The target is a LysR substrate-binding domain-containing protein from Cyanophyceae.

Target sequence: MNREFQPHQILYLESGGARLYAEAIQIVKSRQLAWVRPIMLASASSVDPSLGPTLYDMRNGADLLWPIALFRPALDTEVIPLLVQLEVHQTDKLGPPPAAQKLRAFVEQVWLDHQNVFQ

Starting minibinder: NEEEEEEEELEFLDELEEILDEAEKNGTSIIFRYAWMKVAKILGDPDLEPPEYVGSKKAIKELKKLIKKLKKKLQ

Co-folded model of the target and the binder:
Amino acid sequence: MNREFQPHQILYLESGGARLYAEAIQIVKSRQLAWVRPIMLASASSVDPSLGPTLYDMRNGADLLWPIALFRPALDTEVIPLLVQLEVHQTDKLGPPPAAQKLRAFVEQVWLDHQNVFQ
Amino acid sequence: NEEEEEEEELEFLDELEEILDEAEKNGTSIIFRYAWMKVAKILGDPDLEPPEYVGSKKAIKELKKLIKKLKKKLQ
């Protein structure tokens, strides 16, 4: 089977009102997995929908090895404004960086939403 | 066919080993939960709890040792 995605292509996973954007690194053809490097998690704001998504920087977190069928290609017109927003909201937080915890929680939600894919 | 299944398992284990080698060399942390589930099926215990697999060189080394052991068993 030919690869659906190319190296450096930006992909996303979606669950509920959130999208995880990631860069494709490599495809595992034997089991149809993608090795991706997360960039950011965009979550819909429940406090004020007019504010746009809440962004969590995932660039210092873990990579992900995940079923390729669950990924979709991200559009440049979608990604570029979010990357700008991510850079403008540089962290002033004093707490621990929760990227790995957020990432694990998100991929567990994807797993729950698509249990038939993982069985 | 059992022979075809074992070939696919060996190919998968080879691919995982390559990814784990790259991650170890680069110091990259990888979430392996789904890949671990595939390895657990090869072990015959699909309910086996995954090892620590986020942010840990120890977990990567443990997975590589397990994969090498399984490859020897299947060969």

Every structure and every effect on binding here is computed rather than measured, reflecting how a structure prediction model judges the interface.

In round 1, what do E8I, F12L and E15D do in the binder's first helix?

Prediction: A far weaker binder is expected. Originally, Phe12 rests against the target's Val28, Arg31 and Leu33, Glu15 hydrogen-bonds to target Ser30, and Glu8 grazes target Arg31. The variant cannot be placed reliably, and this round alone cannot say which substitution is responsible.

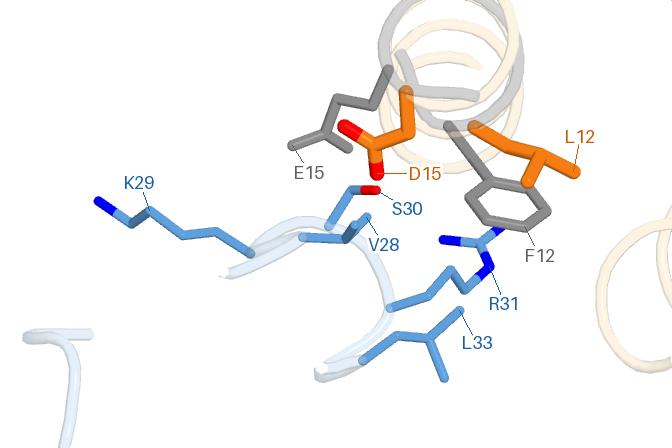
E15D and F12L laid onto the earlier pose near target Val28, Ser30, Arg31 and Leu33, with old side chains gray, new ones orange and target residues blue. Throughout, dashed lines are the polar contacts of just the one model drawn; some don't hold up in repeat predictions, and the text doesn't count them.

How does the starting design fare with F12Y, M37F and K41R in round 2?

Prediction: The calculation strongly disfavors the trio. Tyrosine adds a hydroxyl to a ring that sat beside the target's nonpolar Val28 and Leu33. In the binder's second helix, Met37 lay against target Trp111 and Phe118, while Lys41 only brushed target Gln119. Burying the hydroxyl could be costly, but there is no dependable pose to check.

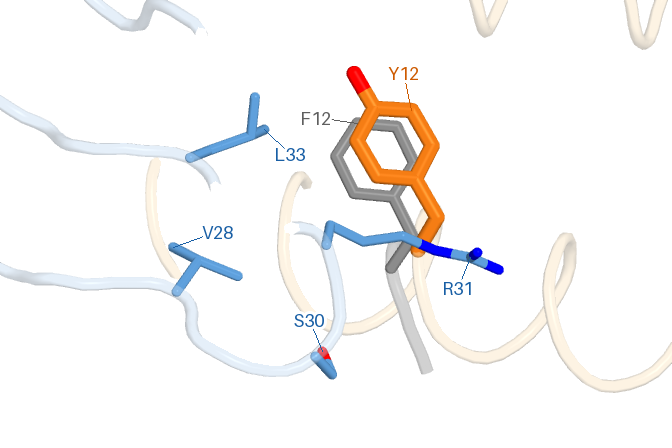
F12Y beside target Val28, Ser30, Arg31 and Leu33.

What happens in round 3, when Y34F removes a hydroxyl from the second helix?

Prediction: Binding is expected to be about the same, and the substitution is not kept. Either ring contacts the target's Leu33, Trp66, Pro67 and Phe118, suggesting that this nonpolar patch has little use for the hydroxyl.

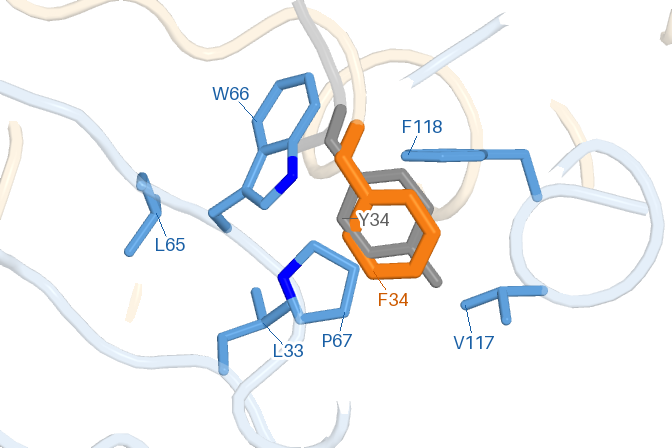
Y34F among target Leu33, Trp66, Pro67 and Phe118.

What does F12L do by itself in round 4?

Prediction: This variant is expected to be a far weaker binder. Leucine is still hydrophobic, yet the binder no longer settles convincingly on the target. The broad, flat ring of Phe12 probably spans target Val28, Arg31 and Leu33 in a way leucine cannot. This substitution alone could account for round 1.

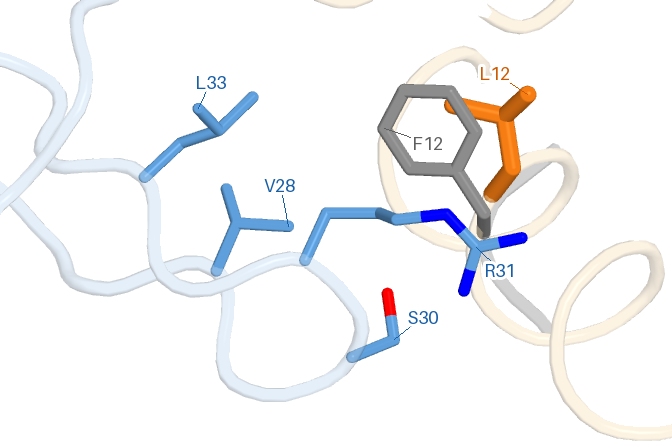
F12L laid onto the earlier pose, near target Val28, Arg31 and Leu33.

In round 5, how does M37Y suit the second helix?

Prediction: The calculation has no real preference, so Met37 stays. Tyrosine keeps the contact with target Phe118 but gives up Trp111, and binder Ile19 loses touch with target Leu65. The contacts do not explain why these losses cost so little.

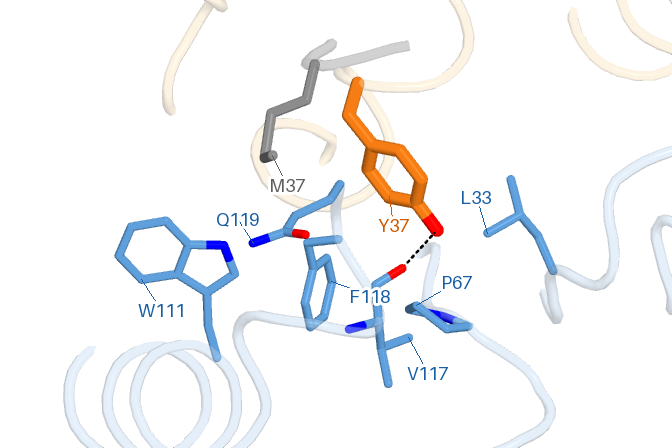
M37Y near target Trp111 and Phe118.

What comes of combining I31A, Y34F and V54Y in round 6?

Prediction: The set is heavily disfavored. Ile31, in the loop between the binder's first two helices, normally nestles among target Ala62, Leu64, Leu103 and Arg104, while its backbone hydrogen-bonds to Asp63 and Leu65. The variant has no trustworthy pose. Since Y34F was neutral alone, shrinking Ile31 is a plausible cause, although V54Y, at a loop position that skimmed target Arg104, may contribute.

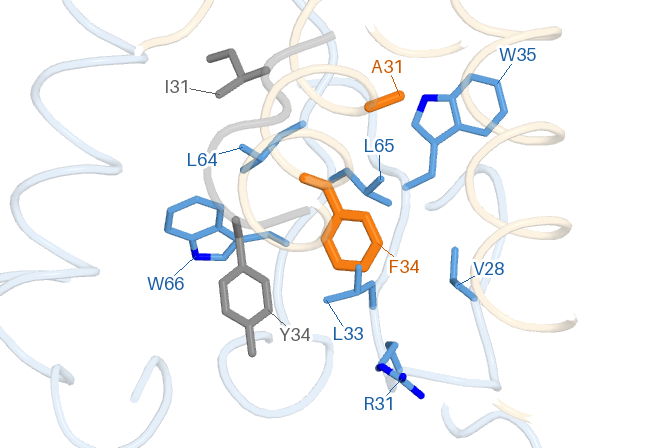
Y34F and I31A laid onto the earlier pose, with target Leu33, Leu64, Leu65 and Trp66.

Round 7 brings in three aromatic rings with L16F, R33Y and K41W. What follows?

Prediction: Much weaker binding is expected. Arg33, in the binder's second helix, formed a salt bridge with target Glu108 that tyrosine cannot make. Binder Leu16 and Lys41 had only glancing contacts, with target Leu65 and Gln119 respectively. Lost charge or added bulk might be responsible, but the variant's placement is too uncertain to tell.

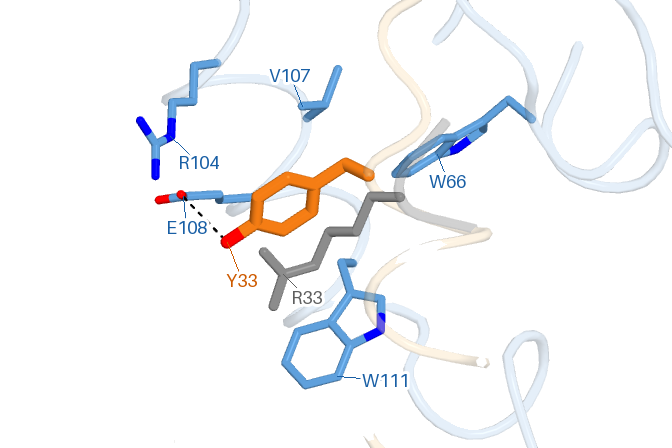
R33Y near target Trp66, Glu108 and Trp111.

In round 8, what if E15L replaces an acid in the first helix with a hydrophobe?

Prediction: The result is expected to be a weaker binder. Leucine still meets target Val28 but cannot hydrogen-bond to Ser30. Elsewhere, binder Phe12 parts from Val28, and target Leu65 loses both its contact with binder Ala35 and its backbone hydrogen bond with binder Ile31. The bond to Ser30 may help hold the wider interface in register.

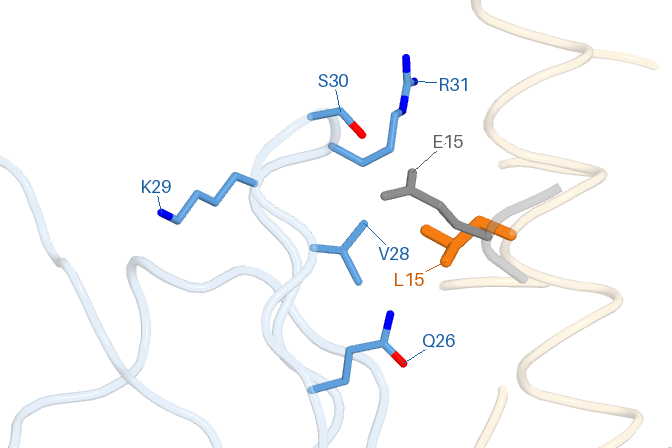
E15L beside target Val28 and Ser30.

How do I31R, F32D and A35Y play out in round 9?

Prediction: The calculation disfavors them by a wide margin. Two hydrophobic loop residues become charged, and a small residue in the second helix becomes bulky. Binder Phe32 and Ala35 both leaned on target Leu65, with Ile31 against neighboring Leu64. No reliable complex emerges, perhaps because this snug, nonpolar stretch accommodates charge or bulk poorly.

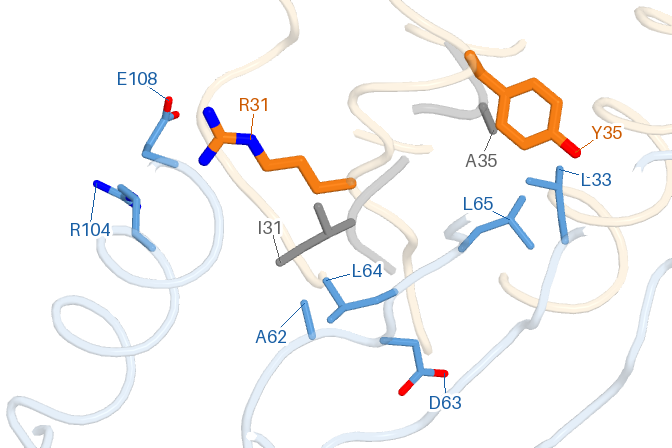
I31R and A35Y with target Ala62, Leu64, Leu65 and Arg104.

Where do T28F, Y34S and V54P take the design in round 10?

Prediction: They are expected to make it a much weaker binder. Serine lacks the ring that Tyr34 laid against target Trp66 and Pro67, a likely cost given that phenylalanine served equally well. However, the pose is unresolved, and the loop substitutions at Thr28, formerly against target Asp63, and Val54 could also matter.

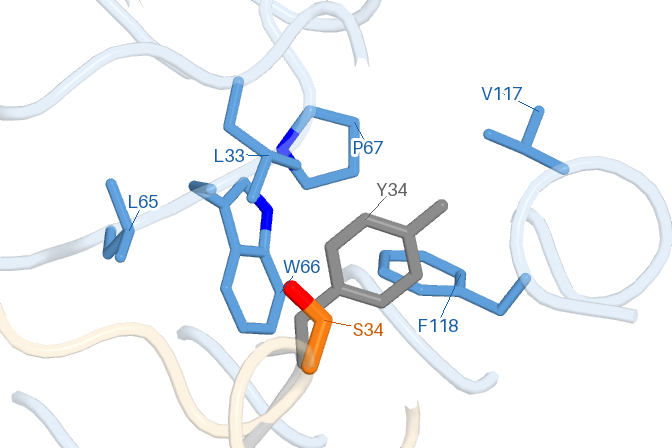
Y34S laid onto the earlier pose, among target Leu33, Trp66, Pro67 and Phe118.

What does a negative charge in the first helix, from F12D, do in round 11?

Prediction: It is strongly disfavored by the calculation. Short, charged aspartate seems a poor replacement for a ring against target Val28 and Leu33. Even with the target's positive Arg31 nearby, the model finds no convincing arrangement.

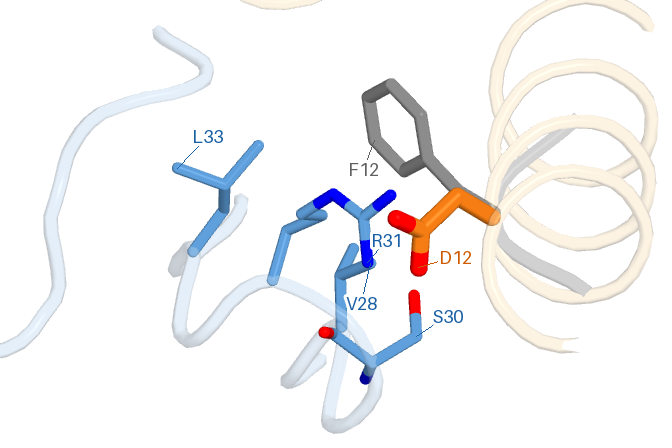
F12D laid onto the earlier pose, near target Val28, Arg31 and Leu33.

And what about one in the second helix, from M37E in round 12?

Prediction: A weaker binder is expected. Where methionine reached target Trp111 and Phe118, glutamate makes no lasting contact, and binder Tyr34 also loses target Trp66. With tyrosine tolerated here, this aromatic patch appears to accept different shapes more readily than a negative charge.

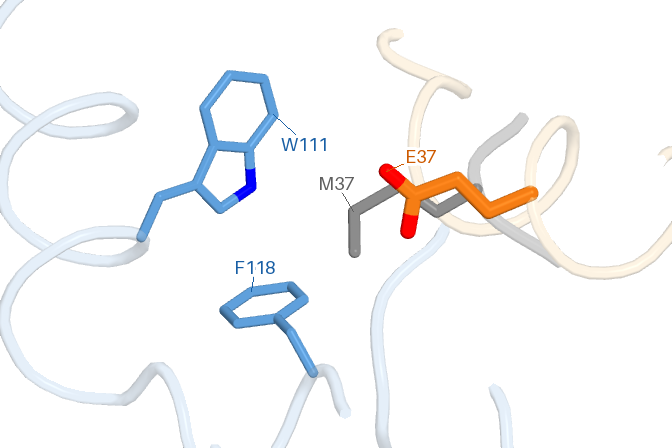
M37E with target Trp111 and Phe118.

In round 13, what happens when F12G removes a side chain altogether?

Prediction: Binding is expected to be far weaker. Nothing remains at this position to cover target Val28, Arg31 and Leu33, and the binder's placement becomes uncertain. Glycine may also loosen the helix, but losing the ring is what it shares with leucine and aspartate.

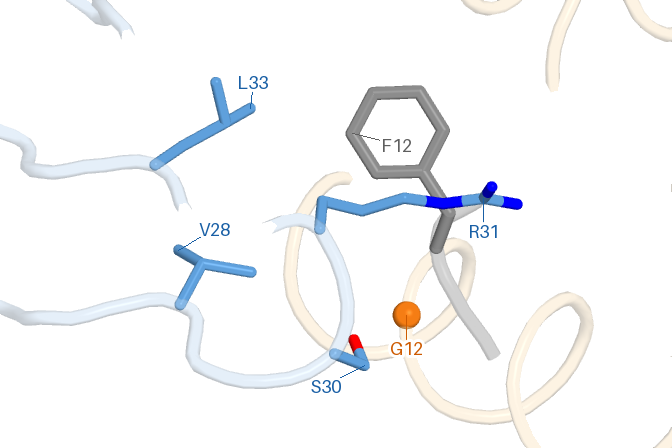
F12G near target Val28, Arg31 and Leu33.

How does the loop between the helices respond to I30H in round 14?

Prediction: The substitution is sharply disfavored, leaving the starting sequence as the best design so far. Binder Ile30 sat against target Asp63, and its neighbors Ser29 and Ile31 hydrogen-bonded to the target's backbone. Histidine might disturb that pairing, though with no credible pose the contacts leave so large an effect unexplained.

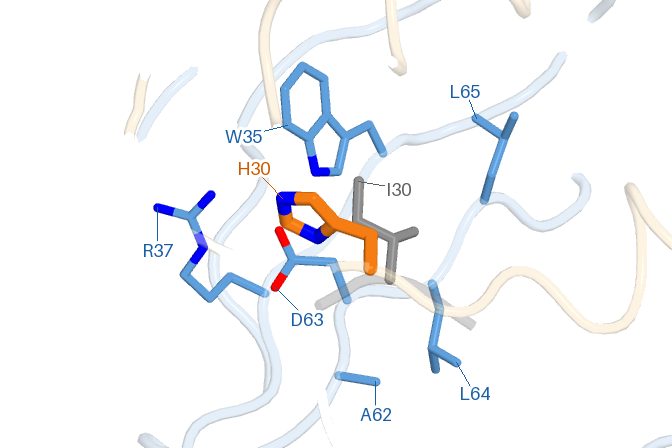
I30H near target Trp35, Asp63, Leu64 and Leu65.

Round 15 reverses a charge in the second helix with K38E. What is the effect?

Prediction: This variant is expected to be a stronger binder, and it becomes the best design so far. Lys38 had no consistent partner, whereas Glu38 lies against target Arg31 and forms a salt bridge with it. The gain probably comes from offering that arginine an opposite charge in place of a like one.

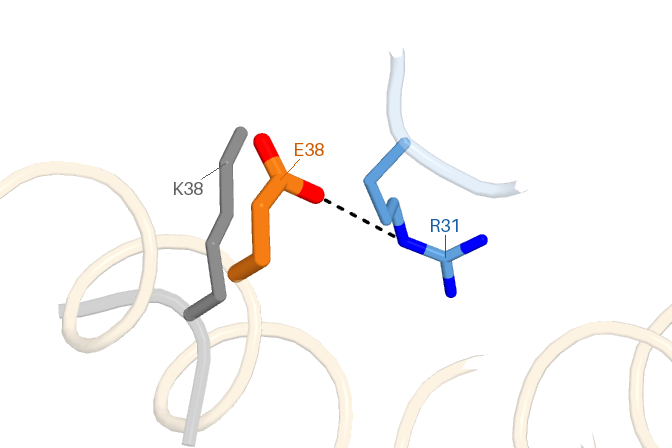
K38E with target Arg31.

With Glu38 carried forward, what do E6K, R33P and Y53F do in round 16?

Prediction: The calculation favors the combination, and all three are kept. The binder's loop residue Tyr53 only grazed target Arg104, but Phe53 settles against Val107, Glu108 and Trp111, and binder Val54 now meets Arg104. Pro33 gives up arginine's salt bridge to target Glu108 while retaining the contacts with Trp66 and Trp111 seen in the preceding design. Position 6, in the first helix, has no steady partner either way. Closer nonpolar packing against the target helix may outweigh the lost bridge, but no single substitution can take the credit.

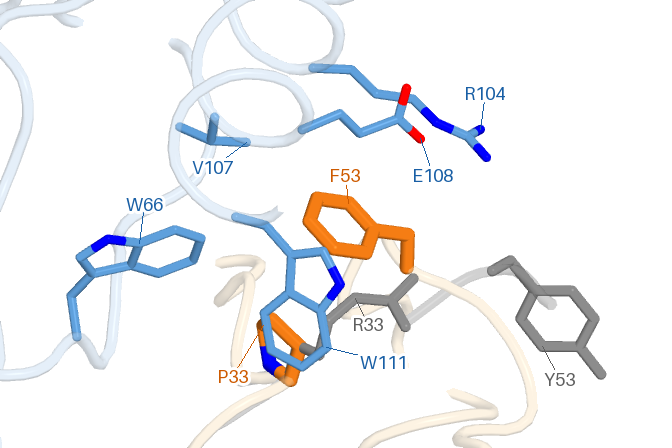
Y53F and R33P near target Trp66, Val107, Glu108 and Trp111, with the old binder laid onto the new pose.

The best design overall carries E6K, R33P, K38E and Y53F. Its interface is modelled with confidence, and it is expected to be a far stronger binder than the start.

Final sequence: NEEEEKEEELEFLDELEEILDEAEKNGTSIIFPYAWMEVAKILGDPDLEPPEFVGSKKAIKELKKLIKKLKKKLQ

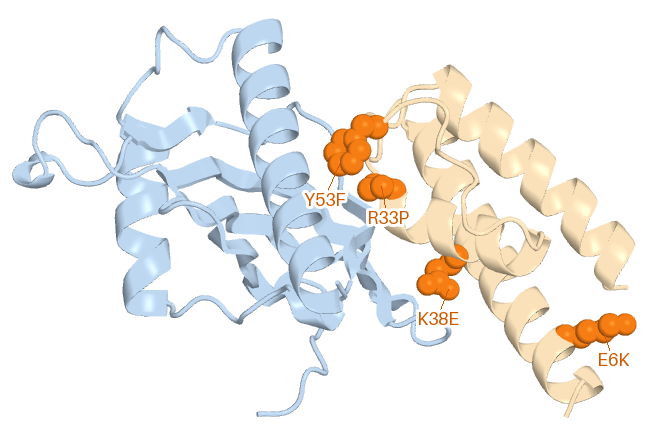
The final complex, with the target pale blue, the binder pale orange and side chains that differ from the start as orange spheres.

For this target, the predictions favor a binder with phenylalanine at position 12, against target Val28 and Arg31, and a hydrogen-bonding glutamate at 15 for target Ser30. Acidic side chains suit Arg31, which pairs with binder Glu8 and Glu38 in the final model. The binder's loop should keep its backbone bonds to target Asp63 and Leu65, with isoleucine at 30 and probably at 31.

Around target Trp66, Val107 and Trp111, the predictions favor largely nonpolar surfaces: tyrosine or phenylalanine at binder position 34, methionine or tyrosine at 37, and Pro33 with Phe53, a pair tested only together and alongside Lys6. They argue against removing the ring at 12, or placing leucine at 15, histidine at 30 or glutamate at 37. Less directly, they also caution against crowding charge and bulk around target Leu64 and Leu65.